User: The target is a PRC-barrel domain-containing protein from Actinomycetota.

Target sequence: MLFSKSRKHKVVSTGTAETVARVKGFVVDPATRHVVALMVRKSKQGDTLPWTRISGFGPDAVTVADEAAIGPADEPIAALSGKSNTMLKKQAISSFGDHIGTVTDVAFDGDTGAIQSVLVDGEPVPADRLLGVGSYAVVLEAEPTP

Starting minibinder sequence: MSEEEKEFLKQVEEHLYIVIAETKEYLPLLVRLRKISETGDVKKVIRYFKEHPELLEKFEKYANKGLGIPPERKEFIKKLKKKVKEAN

Predicted complex (target, then binder):
């Protein structure tokens, strides 16, 4: 799954078969390298859908058991969310401070939320090189030098 | 190097990348700290923090960035402050 193709997905309640929100963005925890929540819009319940409350992440829609899965962010998720912590279009910097390029996409596992790769100028960088995500940059491990 | 020293340097690097990701301020100092940490010289790392107290302030400021931050990260900041205070 790609962030760029998964944003704007409908969030559908399986209990009512109704659209209850739309995906606005992704909350990533760089320490665990997982999507831990979705930011959503068009819900009166709140702006946050924790990954653990998702029933399925399909090619066209995200499903939840009911709209109560959506709520306000708890404090840890709130610290990782917000526009300053988004990955798409953010500069990528190496662990030695060198500019690598721009994050053009992020690949993730739709079943687990595991980050698979970060695409920098369209080229995949394996997720095990992801070291940080913040207001200034995404930090990727530099390749070892001899 | 002891297991304690390995864990200390691992924690320094984890916090270092959190700070680098948050701000372009002090980037040259942070990159220098990264290079010092790579040598494995814990005493030199601690002395560097003593010479650059603004870095310690940034480490503390951003210590809570991460879901499921283990208690070890909070304890690490306390431990680092103590080691810096005790260094000559």
């Amino acid at each position: 799954m790609l962030f760029s193709k998964s944003r704007k997905h409908k969030v559908v309640s399986t209990g009512t078969a109704e659209t209850v929100a739309r995906v606005k963005g992704f909350v990533v925890d760089p320490a665990t390298r997982h999507v831990v929540a979705l930011m959503v819009r068009k819900s009166k319940q709140g702006d946050t859908l924790p990954w653990t409350r998702i029933s399925g992440f399909g090619p066209d829609a995200v499903t939840v058991a009911d709209e109560a899965a959506i709520g306000p962010a708890d404090e840890p998720i709130a610290a990782l969310s917000g526009k300053s912590n988004t990955m798409l279009k953010k500069q990528a910097i190496s662990s030695f401070g060198d500019h690598i390029g721009t994050v053009t996409d992020v690949a993730f596992d739709g079943d687990t939320g595991a980050i698979q790769s970060v695409l920098v100028d369209g080229e995949p960088v394996p997720a095990d090189r992801l070291l940080g995500v913040g207001s200034y940059a995404v930090v990727l491990e530099a390749e070892p030098t001899p | 190097m002891s297991e304690e020293e390995k864990e200390f340097l691992k924690q320094v690097e984890e916090h270092l990348y959190i700070v680098i990701a948050e701000t372009k301020e002090y980037l040259p100092l942070l990159v220098r700290l990264r290079k010092i940490s790579e040598t494995g010289d814990v005493k030199k790392v601690i002395r560097y923090f003593k010479e650059h107290p603004e870095l310690l302030e940034k480490f503390e400021k951003y210590a809570n960035k991460g879901l499921g931050i283990p208690p070890e990260r909070k304890e690490f900041i306390k431990k680092l402050k103590k080691k810096v205070k005790e260094a000559n």

Advisor: All structures and binding effects here are model predictions, so experiments might show something different.

User: Would A21→K in the binder tighten or loosen its grip on the target?

Advisor: Loosen it greatly, the predictions say. Binder A21, in helix 1, nestles against target G132 and V133, and its backbone hydrogen-bonds to that of target S135, Y136 and A137. With lysine, no reliable bound arrangement emerges. A long, charged side chain probably cannot fit where the backbones come so close.

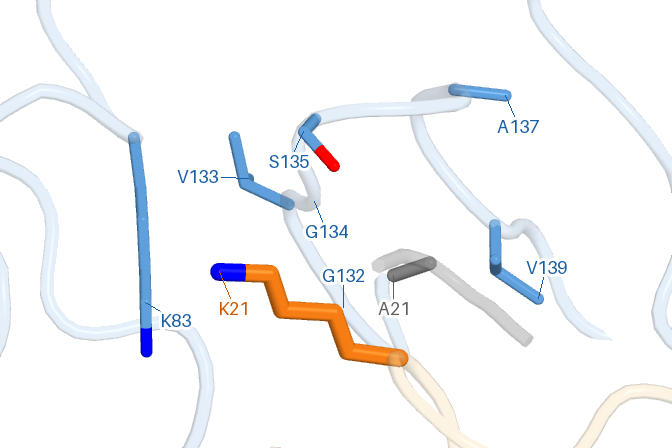
A21→K near target G132, V133 and A137, with the old side chain gray, the new one orange and target residues blue. Only one of the repeated predictions is pictured each time, with dashes for its possible hydrogen bonds; a bond that most other predictions lack is treated as absent in the text.

User: If the binder carried Y17→Q, would binding get stronger?

Advisor: No, it is predicted to weaken sharply. Y17, in helix 1, lies against target S95, L131 and V139, whereas the glutamine design cannot be placed with confidence. A polar amide is likely a poor substitute for a ring on this largely hydrophobic patch.

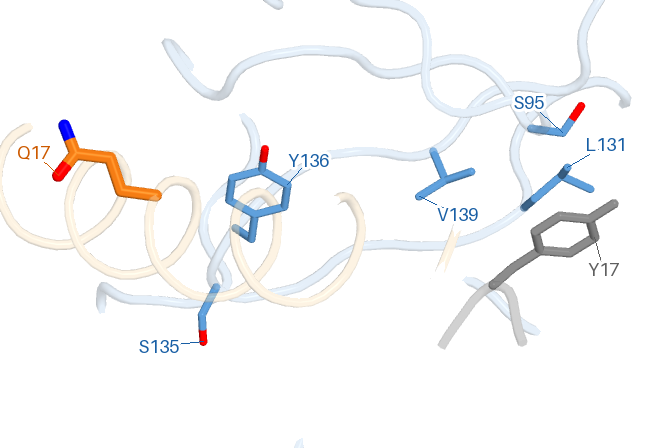
Y17→Q laid onto the earlier design's pose, near target S95, L131 and V139.

User: Is A21→I + L67→R a gain or a loss for binding?

Advisor: A large predicted loss. Binder A21 meets target G132 and V133, and loop residue L67 meets target V36 and P76; the mutated design finds no convincing fit. Isoleucine may crowd position 21 despite being hydrophobic, though the arginine could also contribute.

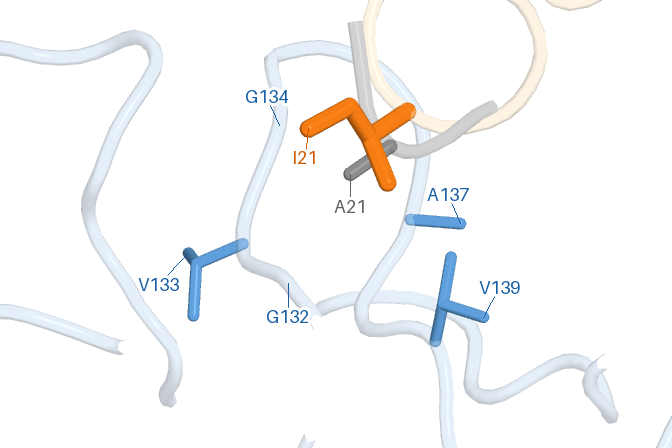
A21→I beside target G132, V133 and A137.

User: In which direction does K24→V push binding?

Advisor: Downward, in the model. Both side chains at this binder loop position touch target Y136, so the contacts alone do not explain the drop. Lysine's long chain may lie along the ring better than a short, branched valine.

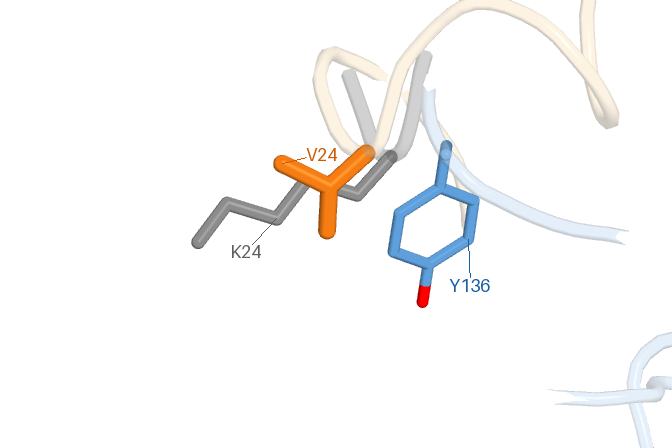
K24→V beside target Y136.

User: Would K35→R tighten or loosen the grip?

Advisor: Tighten it, by prediction, and this becomes the working design. Position 35, in binder helix 2, rests on target F96 before and after. Arginine keeps the positive charge but spreads it over a flat group, which may sit better against an aromatic ring.

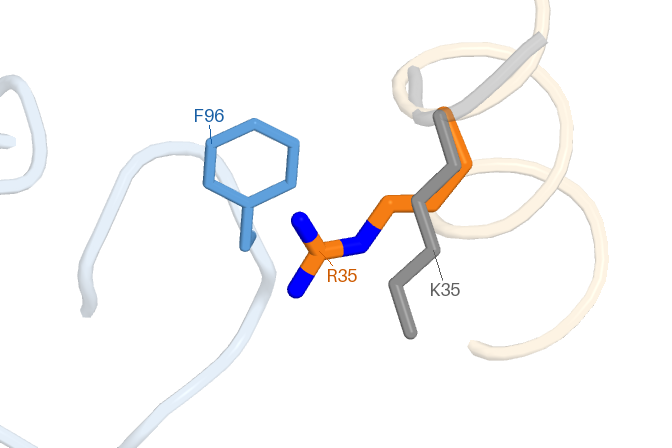
K35→R beside target F96.

User: With I20→L + K24→F + R34→Y + G68→H, would binding get stronger?

Advisor: No, it is expected to be far weaker. In the working design, binder I20 contacts target V139, K24 contacts target Y136, R34 contacts target F96, and G68 grazes target D29. The new design yields no dependable complex, and no single mutation can be blamed.

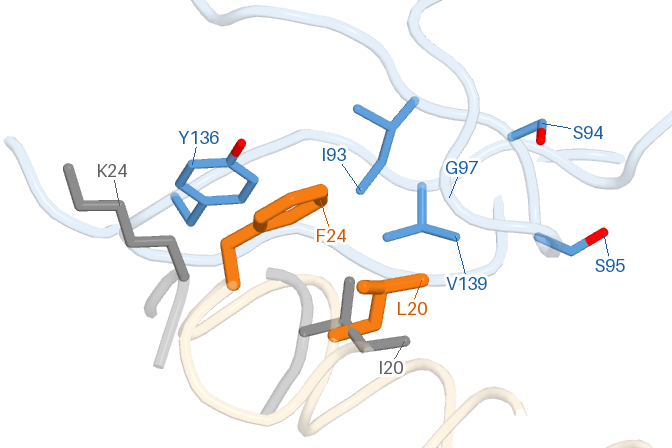
I20→L + K24→F near target S95, Y136 and V139.

User: Do you see E22→R + V31→H as a gain or a loss?

Advisor: A heavy loss, as modelled. Binder E22, in helix 1, touches target G134 and hydrogen-bonds to target S135, while V31, in helix 2, leans on target F96. Afterwards the binding mode is uncertain. The charge reversal, the more polar group beside F96, or both may be responsible.

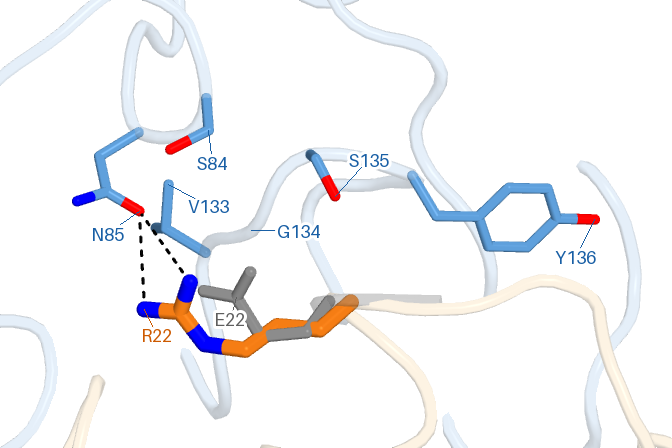
E22→R near target N85, G134 and S135.

User: Which way does I20→M + E22→Y push binding?

Advisor: Upward, in the predictions, so both join R35 in the working design. Binder position 20 shifts from target V139 to S95. Binder Y22 still touches target G134, holds target S135 through a backbone hydrogen bond, and adds a hydrogen bond to target N85. Methionine's flexibility or tyrosine's reach could help, but this design cannot separate them.

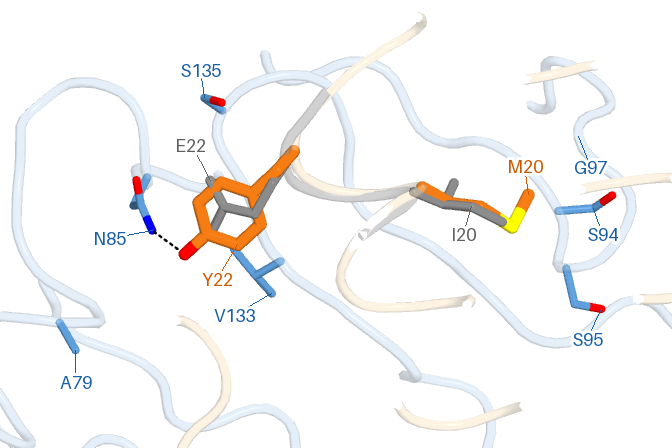
I20→M + E22→Y near target N85, S95 and S135.

User: Would N64→Y + I69→Y tighten or loosen the hold?

Advisor: Loosen it, according to the model. In this binder loop, position 64 only brushes target A79 with either side chain, and position 69 has no lasting target contact before or after. The rings gain nothing, though the contacts do not show why they hurt.

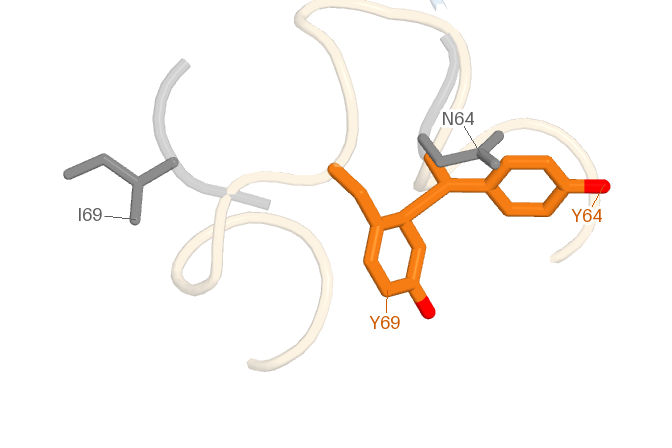
N64→Y + I69→Y with the old binder laid onto the new pose and no target residue close enough to draw.

User: If the binder carried Y22→W + R35→N, would it bind more strongly?

Advisor: No, predicted binding weakens. Binder W22 lies against target N85, G134 and S135 and gains a hydrogen bond to the target V133 backbone, but lacks tyrosine's bond to N85. Binder N35 hardly reaches target F96. Losing arginine's contact there is a plausible cause, although tryptophan may share the blame.

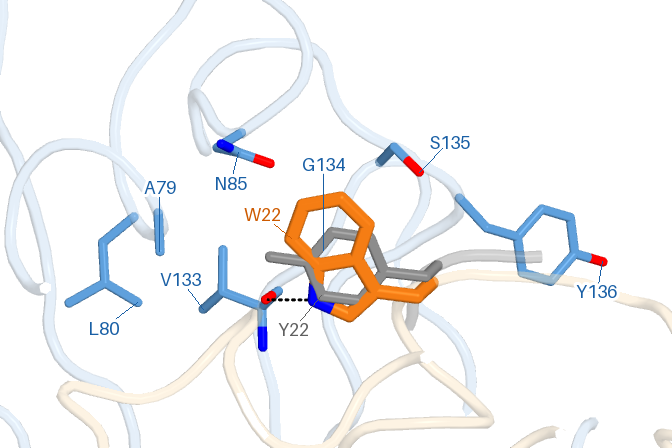
Y22→W near target N85, V133, G134 and S135.

User: Is Y22→L + K24→I + E38→Y + K65→E a gain or a loss?

Advisor: A large computed loss. Binder L22 gives up the hydrogen bond to target N85, I24 stays on target Y136, and E65 grazes target A79 but no longer L80. Binder Y38 keeps target F96, adds P144 and hydrogen-bonds to E143, while binder M20 picks up target V139. Added contacts evidently need not help. A branched residue at 24 may again be costly, but it is not isolated here.

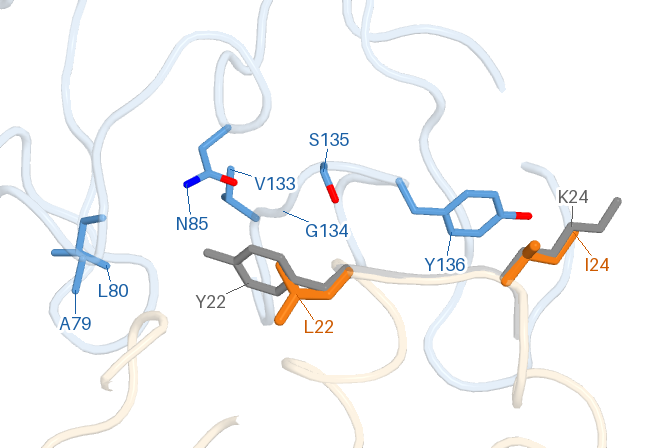
Y22→L + K24→I near target N85, G134 and Y136.

User: In which direction does Y17→F + K24→F + V31→M + L67→F move binding?

Advisor: Steeply downward, as predicted by the model. Binder F17 keeps target S95 and L131 but loses V139, and binder F67 trades target D29, P76 and L80 for P30. Binder F24 and M31 retain target Y136 and F96, respectively. Binder R35 leaves F96, although M20, Y22 and L27 gain contacts. The damage may be spread over several sites.

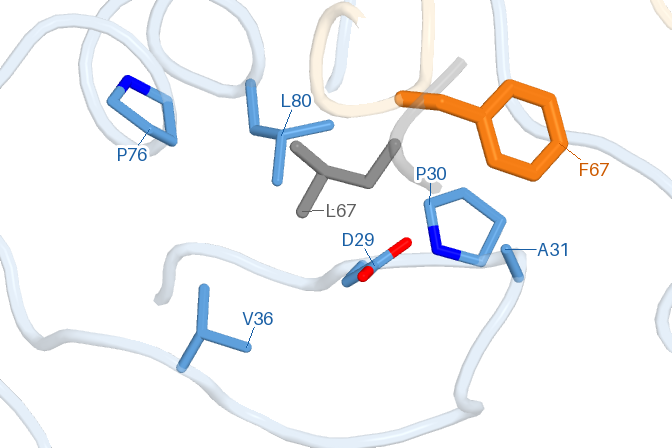
L67→F near target D29, P30, P76 and L80.

User: Would M20→Q + K65→E tighten or loosen the grip?

Advisor: It is expected to loosen. Binder Q20 extends from target S95 to I93 and V139 and hydrogen-bonds to the target S94 backbone, while E65 loses a faint touch on target L80. Binder L27 gains target G97 and R34 bonds to target S95, but R35 comes off target F96. That loss, the cost of burying an amide or the reversed charge might outweigh the new bonds.

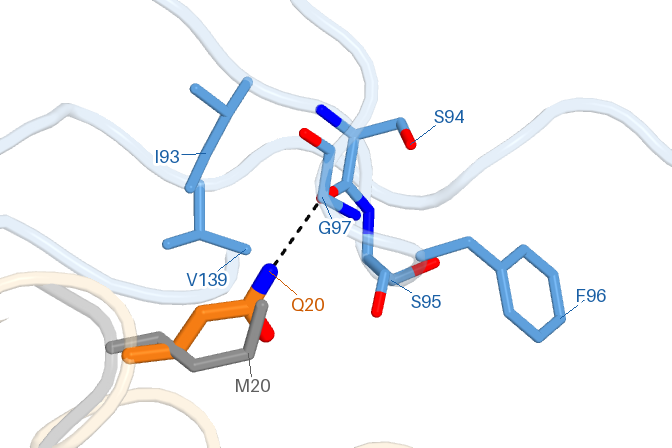
M20→Q near target I93, S94, S95 and V139.

User: If the binder carried Y22→E, would binding get stronger?

Advisor: No, predicted binding stays about the same, and the working design keeps Y22. Glutamate loses the bond to target N85 but touches target G134 and hydrogen-bonds to S135, while binder M20 gains target V139. Since this restores the starting residue, it suggests that I20→M supplies most of the earlier paired gain.

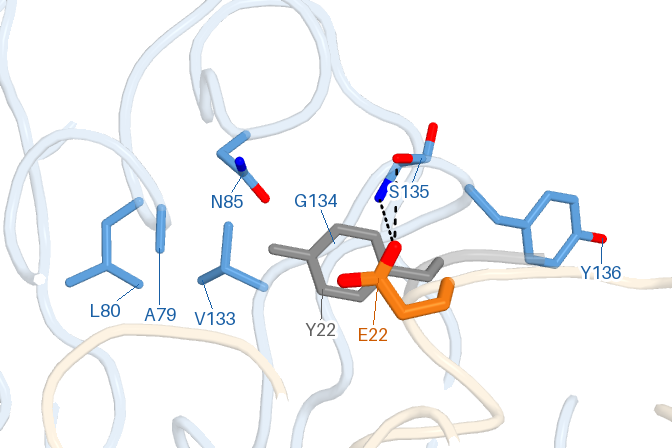
Y22→E near target N85, G134 and S135.

User: Does Y17→V + Y22→R + L27→Y + R34→K look like a gain or a loss?

Advisor: A severe predicted loss. Beforehand, binder Y17 covers target S95, L131 and V139, Y22 bonds to target N85, L27 skims target G97 and Y136, and R34 meets target F96. Afterwards no trustworthy complex forms in the model. Removing the ring at 17 is a reasonable suspect, given Y17→Q, but the other mutations could matter too.

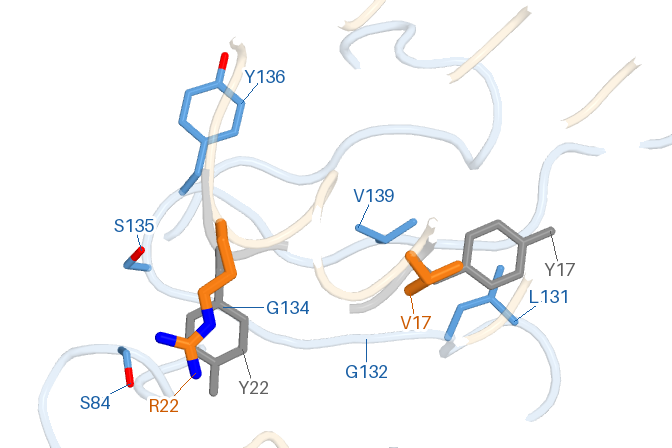
Y17→V + Y22→R near target L131, G134, S135 and V139.

User: Where does T23→I + L27→F push binding?

Advisor: Far downward, by prediction. Binder loop position 23 only grazes target Y136 either way. In helix 2, F27 presses on target I93, G97 and Y136, where leucine merely skims the latter two, and binder Y22 settles against target S135. These fuller contacts leave the decline unexplained.

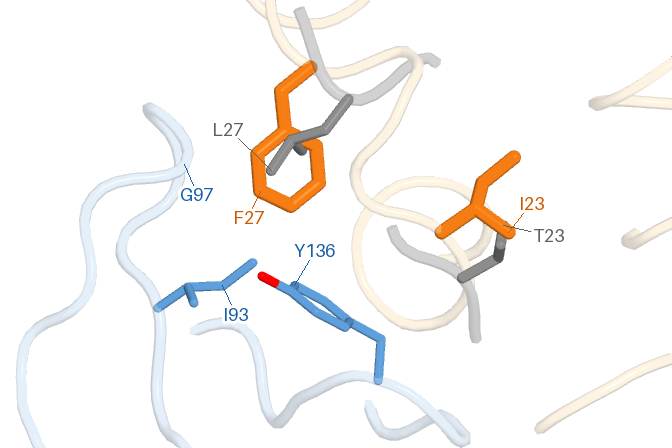
T23→I + L27→F near target I93, G97 and Y136.

User: Would A21→N + R34→M + N64→W + K65→Y tighten or loosen the hold?

Advisor: Loosen it drastically, in the model. Binder A21 fits against target G132 and V133, R34 lies on target F96, and N64 and K65 lightly touch target A79. The mutated binder has no well-defined placement. This again fits a lack of room at 21, without proving it the cause.

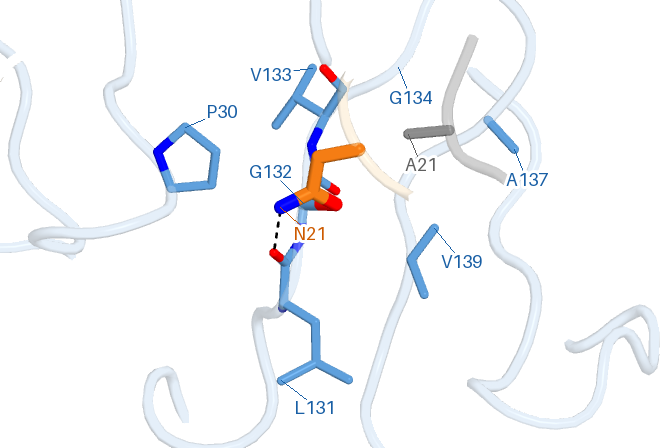
A21→N near target G132, V133 and A137.

User: With Y22→I, would the binder hold on more strongly?

Advisor: No, modelled binding is roughly unchanged, so Y22 stays. Isoleucine loses the contacts with target N85 and G134 and keeps only the backbone hydrogen bond to target S135. The side-chain contacts at binder position 22 therefore seem dispensable.

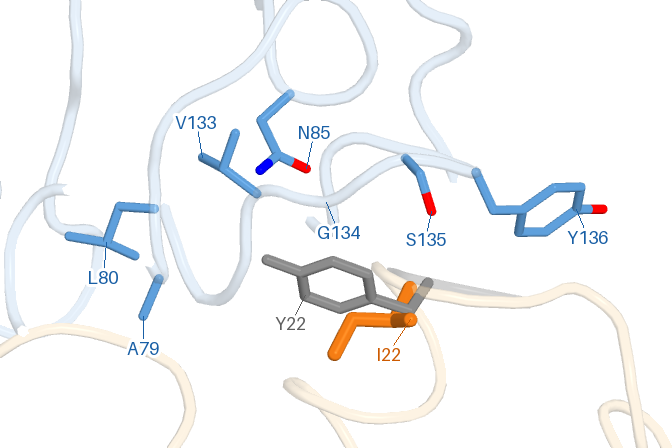
Y22→I near target N85, G134 and S135.

User: Is E38→D + N64→Y + L67→Y + I69→Y a gain or a loss?

Advisor: A predicted gain, and it becomes the working design. Binder Y64 now rests on target A79, and Y69, a position previously without stable contact, reaches target E75 and A79. Binder Y67 keeps target D29 and P76 while exchanging L80 for V36. Binder G68 forms a backbone-to-backbone hydrogen bond with target P76, M20 gains target V139, and the shorter D38 scarcely reaches target F96.

Because N64→Y + I69→Y alone is unfavorable, the difference involves L67→Y, E38→D or both. One possibility is that Y67 seats the loop so its neighboring rings can meet the target.

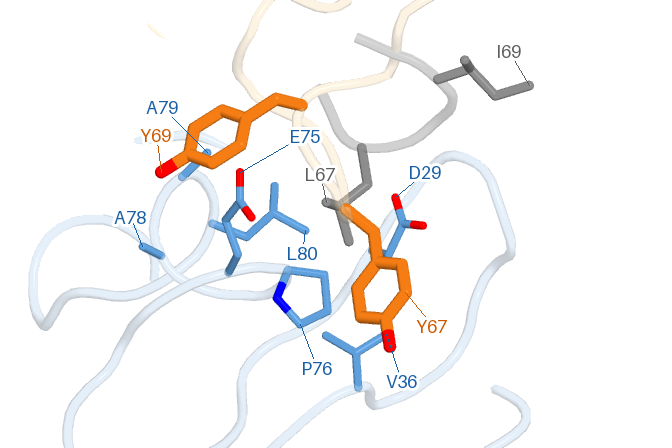
L67→Y + I69→Y near target D29, V36, E75, P76 and A79.

User: Which design comes out best overall?

Advisor: The one carrying I20→M + E22→Y + K35→R + E38→D + N64→Y + L67→Y + I69→Y. It is predicted to bind far better than the starting design, with a confidently modelled interface.

Final sequence: MSEEEKEFLKQVEEHLYIVMAYTKEYLPLLVRLRRISDTGDVKKVIRYFKEHPELLEKFEKYAYKGYGYPPERKEFIKKLKKKVKEAN

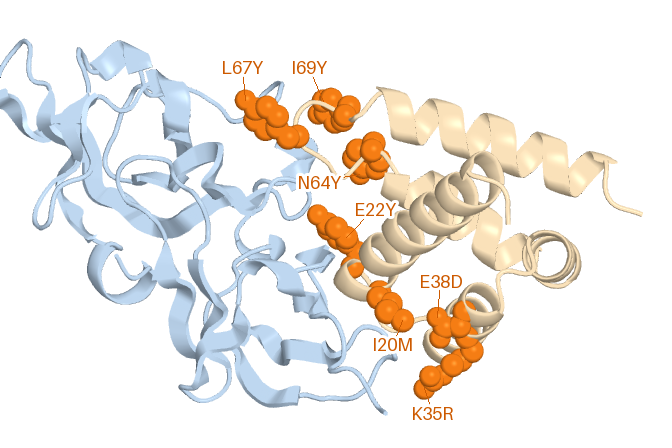
The whole final complex, with the target pale blue, the binder pale orange and side chains that differ from the start as orange spheres.

User: What does this target want from a binder?

Advisor: The predictions favor a helix held close to target G132 through A137, with a small alanine at binder position 21 leaving room for backbone hydrogen bonds. Beside it they favor tyrosine at 17, against target S95 and L131, and flexible, hydrophobic methionine at 20, against target I93, S95 and V139. Binder position 22 is more forgiving, with tyrosine, glutamate and isoleucine faring similarly.

The target's aromatic rings appear to suit long, positive side chains: binder K24 on target Y136, and binder R34 and R35, alongside V31, on target F96. Arginine is preferred to lysine at 35. In the binder loop, tyrosines at 64, 67 and 69 cover target D29, V36, E75, P76 and A79, though they are favored only as a set that also includes D38.

The predictions argue against enlarging binder residue 21, removing the ring at 17 or putting a branched side chain at 24. Less directly, they discourage pulling R35 away from target F96 or adding bulk at binder positions 23 and 27 together, even when new contacts appear.